Designing a minibinder for a polymerase nucleotidyl transferase domain-containing protein

The target is a polymerase nucleotidyl transferase domain-containing protein from the Bacteroidota/Chlorobiota group.

Target sequence: MVTRDSAINTARLFVNDCQLNGLTFHKVFLFGSAAKNMTHEWSDIDLLLISDQFSDNVFENLKLYSKVNIKYPVIETHPYPTKYYYEGDDFIKEISKESIEILPTPNPRL

Starting binder: SIEEDFEKELEYNRKKYDLIKKNIEKGEPVPILLAKRGIRRARQLIARVELYNPEENPILAKVREKAKELLELHEKALKAHQ

This is the structural model for those sequences.
């Protein structure tokens, strides 16, 4: 069952795997039912992915994250170019009300 | 492998449809939001498979075929509730 805590942990694994595959993020947000702690048995994990590497080209964006995303079917990805995030369209305004920023895993143990 | 990963994504899509199918079989209302998410999920699976040249990979061609079938099933479930 997806919970807020399990969604955060899974999202961190996803972000780390993306970084290992050359996709880095300006910011990542968890939103939707998991962020609101309103999940049920079949809830998905909704992630807003903000990156300088994303553009207006949906297929090129898809290429960047798909190799990782197929390993995490529970994650619904929403890619956004960094500049569009700061322009603040209606979607961004809506999810910002109850989103959780996913921070990269801190430096591995020395 | 990529084939195993796609087969797991397909199975996830199938399991999500099975939740909707249970409502249909019991004569209960179809959860509209689940049907809409299922449509989006199936479309993404189809688009992802196209990145890996399914024309030359029989396993991926089969995943694409089944994903299209799941897309249609979710679309029918959504329309049946209107």
């Amino acid at each position: 069952m997806v919970t807020r805590d399990s969604a955060i942990n899974t999202a961190r694994l996803f972000v780390n795997d993306c970084q290992l595959n050359g996709l880095t993020f300006h910011k990542v947000f968890l939103f939707g039912s998991a962020a609101k702690n309103m999940t049920h048995e079949w809830s998905d994990i909704d992630l807003l992915l903000i990156s300088d590497q994303f553009s207006d080209n949906v297929f090129e964006n898809l290429k960047l994250y798909s190799k990782v995303n197929i390993k995490y079917p529970v994650i619904e990805t929403h890619p956004y170019p960094t500049k569009y995030y700061y322009e603040g369209d209606d979607f961004i305004k809506e999810i910002s009300k109850e989103s959780i920023e996913i921070l990269p895993t801190p430096n591995p143990r020395l | 492998s990529i084939e195993e990963d796609f087969e797991k994504e397909l199975e996830y899509n199938r399991k999500k449809y099975d939740l909707i199918k249970k409502n249909i079989e019991k004569g209960e209302p179809v959860p509209i939001l689940l049907a809409k998410r299922g449509i989006r999920r199936a479309r993404q699976l189809i688009a992802r498979v196209e990145l890996y040249n399914p024309e030359e990979n029989p396993i991926l061609a089969k995943v694409r075929e089944k994903a299209k079938e799941l897309l249609e099933l979710h679309e029918k479930a959504l329309k049946a509730h209107q």

All structures and binding outcomes here come from computation, not experiment.

The first candidate makes the substitution Y52→W in the binder's second helix, where the tyrosine only grazes target S66 and K67. With it in place, predicted binding is far stronger, and this becomes the current lead. W52 rests against target S66, K67 and I70, its larger ring probably closing a gap beside that helix.

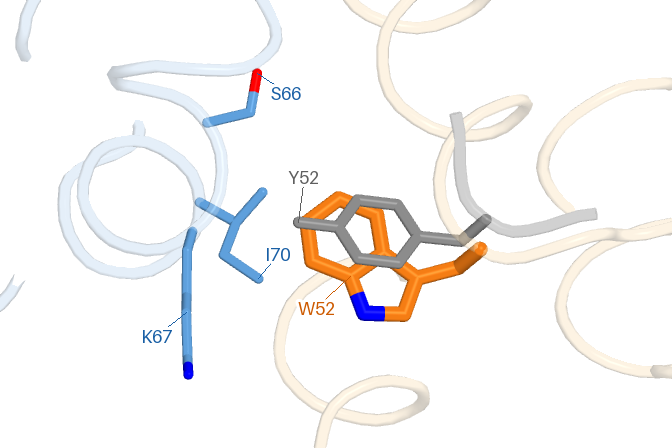
Y52→W beside target S66, K67 and I70, with the old side chain gray, the new one orange and target residues blue. These views use one predicted model apiece and draw its polar contacts as dashes; the text goes by what most predictions agree on, which may be fewer bonds.

Next, I2→P in the first helix joins R40→L and Q44→V in the second. I2 touches target I70, R40 binds target E76 and the T77 backbone, and Q44 meets target L62. Against the current lead, the candidate ranks far lower for predicted binding. No reliable pose emerges; the removed charge or a disturbed helix could be responsible.

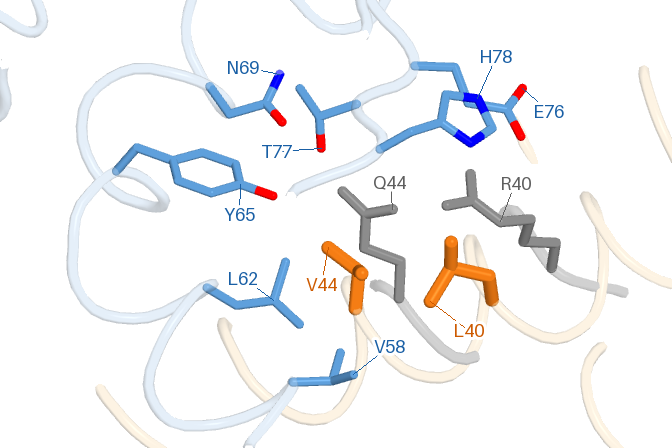
R40→L and Q44→V near target L62, E76 and T77.

Y12→H, R48→Y and W52→Y come together. Y12, in the first helix, hydrogen bonds to target D44; R48, in the second, bonds to target S66 and N69; W52 covers target S66, K67 and I70. The modelled binder appears to hold far less tightly. H12 keeps its bond, but Y48 loses both and Y52 only brushes target K67, suggesting a looser grip on the target helix.

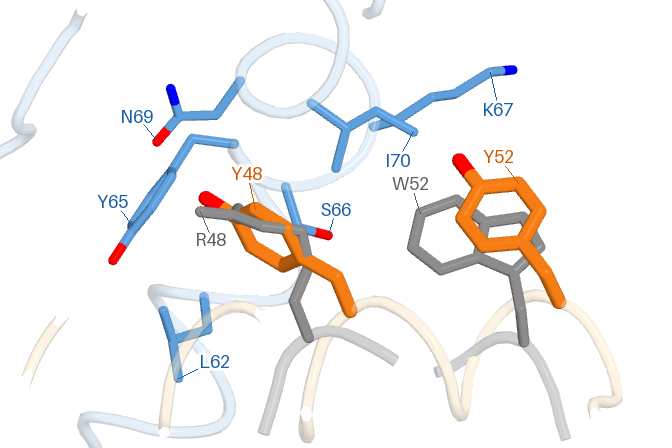
R48→Y and W52→Y near target S66, K67, N69 and I70.

R48→D alone replaces the arginine lying along target L62, S66, N69 and I70. Predicted binding is far weaker than the current lead's, with no dependable pose. Aspartate is presumably too short to span that surface.

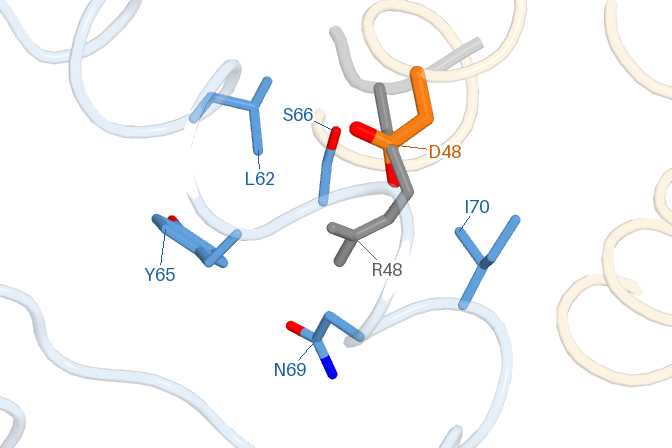
R48→D facing target L62, S66, N69 and I70.

The same R48→D now accompanies E9→Y, at a first-helix position that skims target I70 and P73. This candidate ranks higher for predicted binding and becomes the current lead. Y9 lies against both residues, while D48 hydrogen bonds to target S66 and touches I70. Comparison with R48→D alone credits the tyrosine, whose ring likely suits this nonpolar patch better than glutamate.

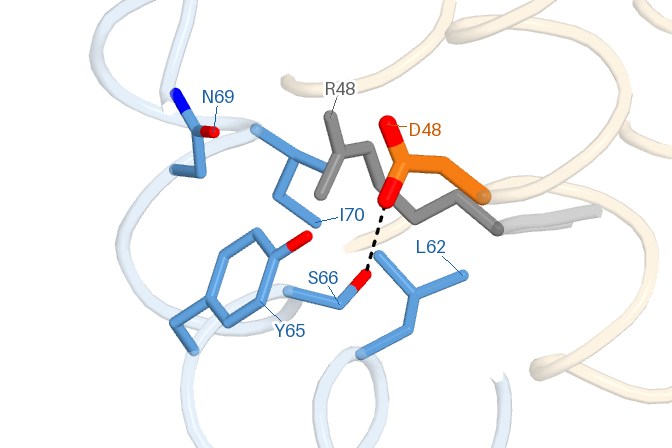
R48→D with target S66, N69 and I70.

F6→V and W52→Y shrink side chains resting on target I70 and K67, respectively. The binder is predicted to hold far less tightly, and cannot be placed reliably. Lost packing is plausible, though neither substitution is isolated.

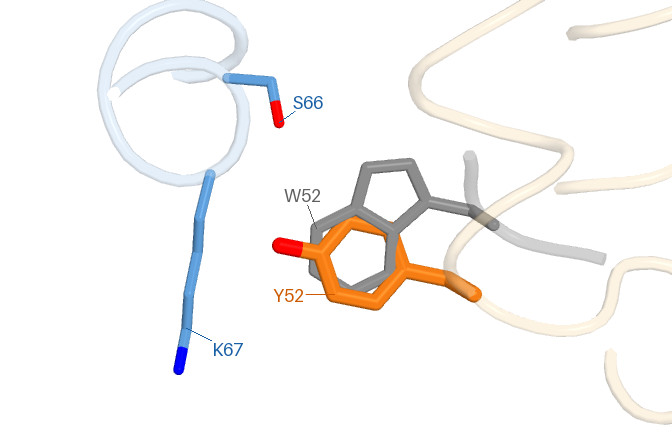
W52→Y beside target S66 and K67.

R37→F and Q44→I both alter the second helix. R37 forms salt bridges with target D44, D46 and E76, while Q44 now hardly reaches target L62 and Y65. With this pair, computed binding is far weaker. There is no trustworthy pose, but phenylalanine seems a poor partner for an acidic cluster.

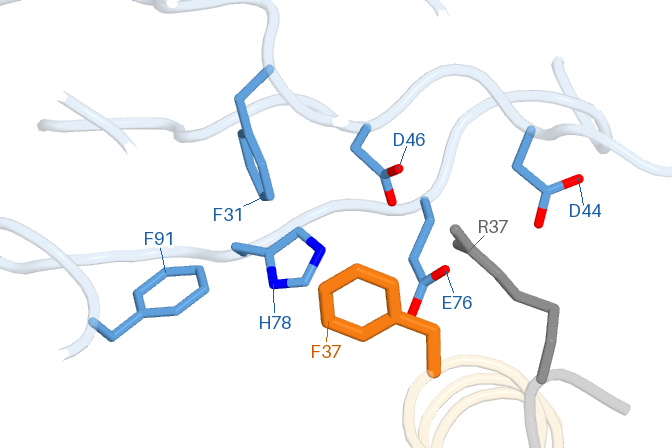
R37→F near target D44, D46 and E76.

K16→G is paired with R40→H. K16, in the first helix, binds target D44 and the W42 backbone, and R40 pairs with target E76. The candidate ranks far below the current lead in predicted binding and has no settled pose. It probably sacrifices both salt bridges, and glycine may loosen the helix.

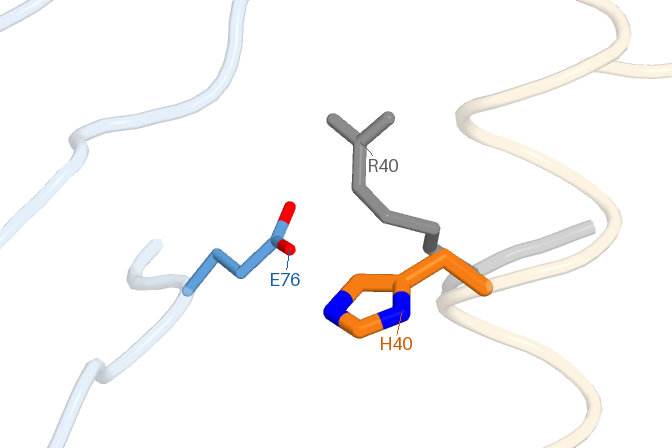
R40→H near target E76, with the variant laid onto the earlier design's pose.

K15→I and D48→W replace a first-helix contact with target W42 and the hydrogen bond to target S66. The modelled binder appears to hold less tightly. W48 spreads across target L62, Y65, S66, N69 and I70, but binder I15 and Y12 no longer engage target W42. Extra bulk at one end may not repay the losses at the other.

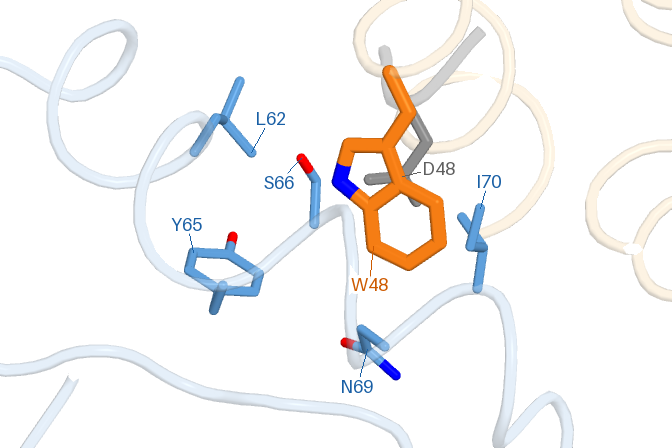
D48→W against target L62, Y65, S66, N69 and I70.

R40→H alone changes a salt-bridge partner of target E76. Predicted binding is weaker than the current lead's. H40 still touches and hydrogen bonds to that glutamate, but a mostly neutral ring likely offers less attraction than arginine.

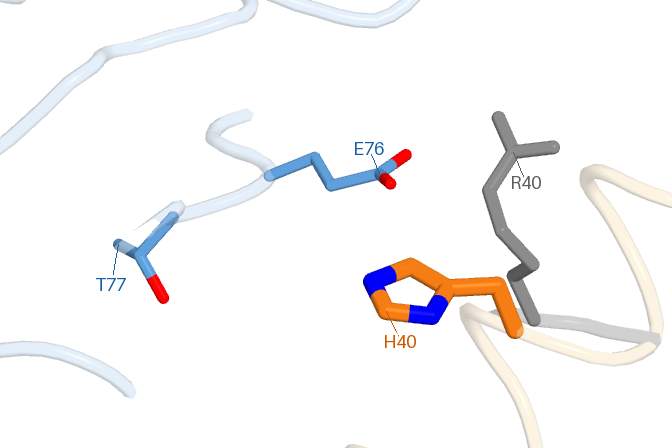
R40→H beside target E76 and T77.

K16→V replaces the lysine reaching target D44 and the W42 backbone. This candidate ranks far lower for computed binding. V16 makes no lasting contact, and binder R41 loses its bond to the target I75 backbone. Length and positive charge both seem useful here.

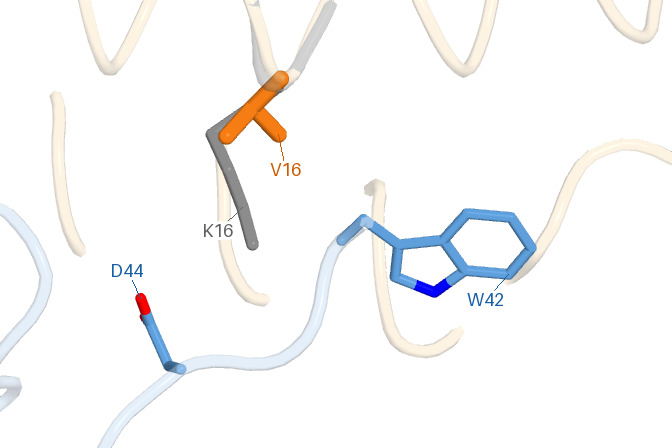
K16→V near target W42 and D44.

N23→Y and L33→E, one in each helix, alter residues without stable target contacts, while W52→Y changes the ring on target K67. The binder is predicted to hold more tightly, and all three pass into the current lead. Y23 and the loop residue P31 settle against target W42, which E33 only grazes. Y52 hydrogen bonds to target S66 and the K67 backbone. Either the added packing or these bonds could explain the gain.

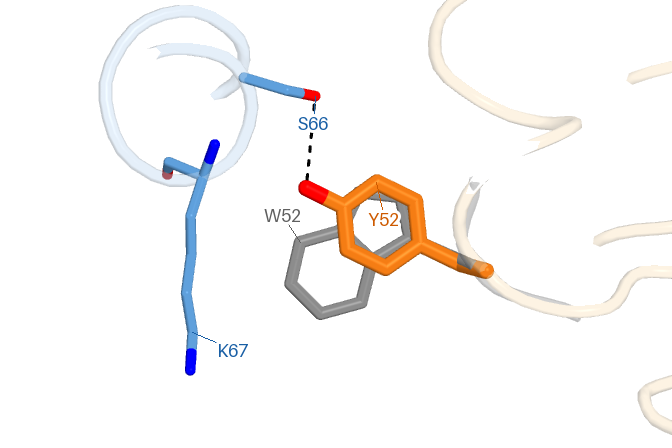
W52→Y with target S66 and K67.

D5→Y comes with R37→L. D5, in the first helix, touches target I70 and pairs with K71, while R37 serves the acidic cluster. With both in place, predicted binding is far weaker. The pose shifts: Y5 lies on target L62, S66, N69 and I70, and binder I2, F6 and Y9 all leave target I70. L37 touches target W42 and D44 without salt bridges. Crowding and lost charge may both contribute.

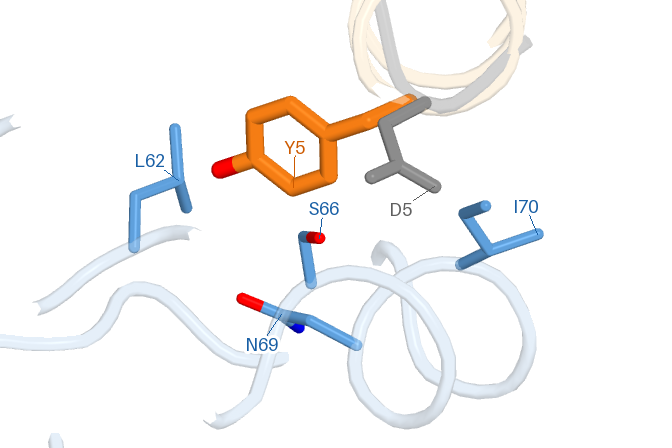
D5→Y near target L62, S66, N69 and I70, with the old binder laid onto the new pose.

R37→M and R40→H exchange two arginines facing the target's acidic cluster. The candidate ranks below the current lead for predicted binding. M37 meets target W42, S43 and D44, and H40 hydrogen bonds to target E76, apparently an incomplete replacement for the salt bridges.

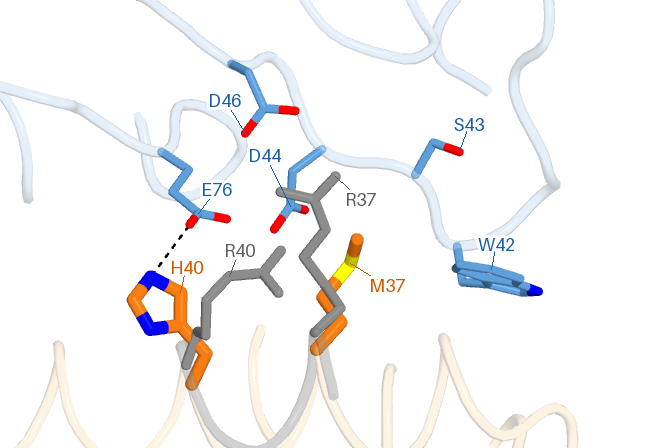
R37→M and R40→H near target W42, D44, D46 and E76.

E33→I and R40→N alter a glancing contact with target W42 and a salt bridge with target E76. The modelled binder appears to hold far less tightly. Both new residues scarcely reach those partners, and binder K16 trades its bonds to target W42 and D44 for one to the target E41 backbone. Lost charge pairing is the likely cost.

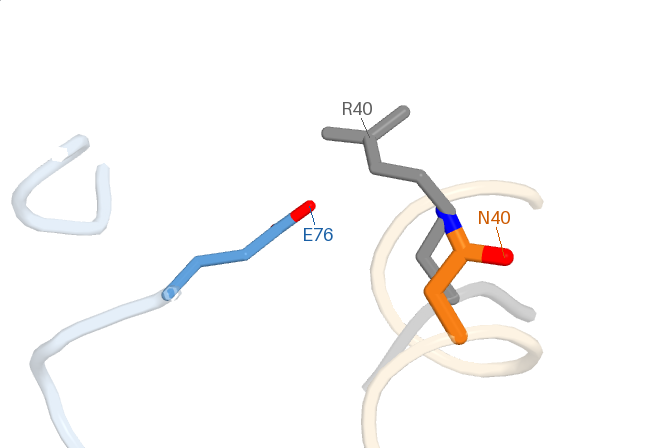
R40→N beside target E76.

D5→E lengthens the acid that touches target I70 and pairs with K71. Predicted binding is about the same, so the current lead stays. E5 leans on target K71 without a salt bridge, suggesting that this particular bridge matters little.

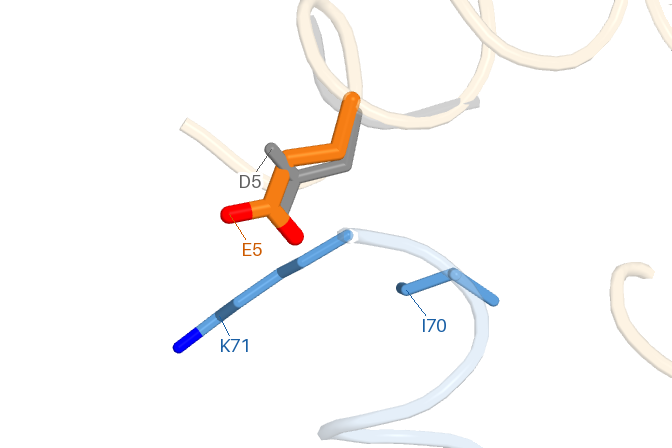
D5→E near target I70 and K71.

R37→Y replaces the arginine bridging target D44, D46 and E76. Against the current lead, it ranks lower for predicted binding. Y37 hydrogen bonds to target D44 and rests on target W42, which binder Y23 and P31 no longer engage. The ring may compete with them while also giving up the charge.

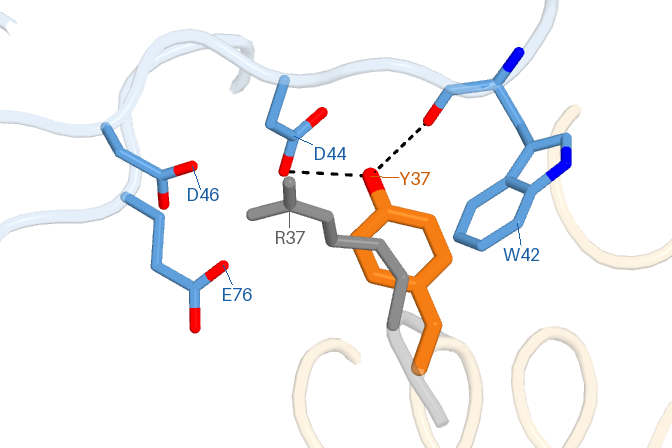
R37→Y among target W42, D44, D46 and E76.

The best design is the candidate that introduced N23→Y, L33→E and W52→Y. It differs from the start by E9→Y, N23→Y, L33→E and R48→D, with position 52 back to tyrosine. Its interface is confidently modelled, and its predicted binding is far stronger than the start's.

Final binder: SIEEDFEKYLEYNRKKYDLIKKYIEKGEPVPIELAKRGIRRARQLIADVELYNPEENPILAKVREKAKELLELHEKALKAHQ

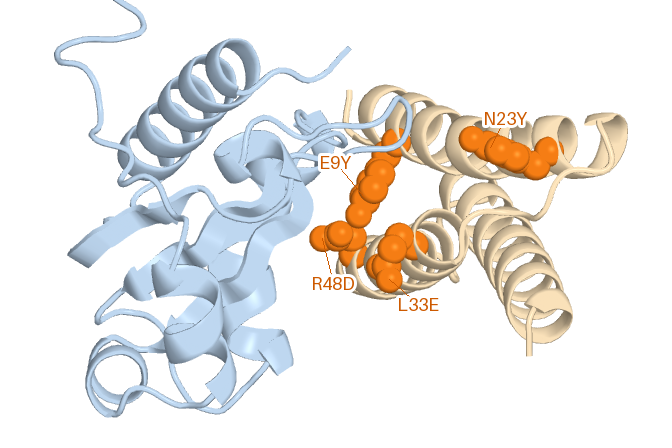
The whole final complex, with the target pale blue, the binder pale orange and side chains that differ from the start as orange spheres.

The predictions favor long, positive side chains facing target D44, D46 and E76, supplied by binder K16, R37, R40 and R41. Every candidate replacing one of the first three ranks lower; R41 is never varied. They also favor nonpolar packing on either side: binder I2, F6 and especially Y9 around target I70, with Y9 and Y12 over target P73, and binder L19, Y23, P31 and L34 around target W42.

Along the target helix, binder L51 covers target L62 and K63, while the choices at binder positions 48 and 52 depend on context. Aspartate serves at 48 when Y9 is present. Tryptophan is preferred at 52 in the starting design, but a hydrogen-bonding tyrosine works alongside Y23 and E33. The predictions argue against neutral replacements for the basic residues and, less firmly because other substitutions came along, against bulky rings at 5 or 48 and against trimming I2 or F6.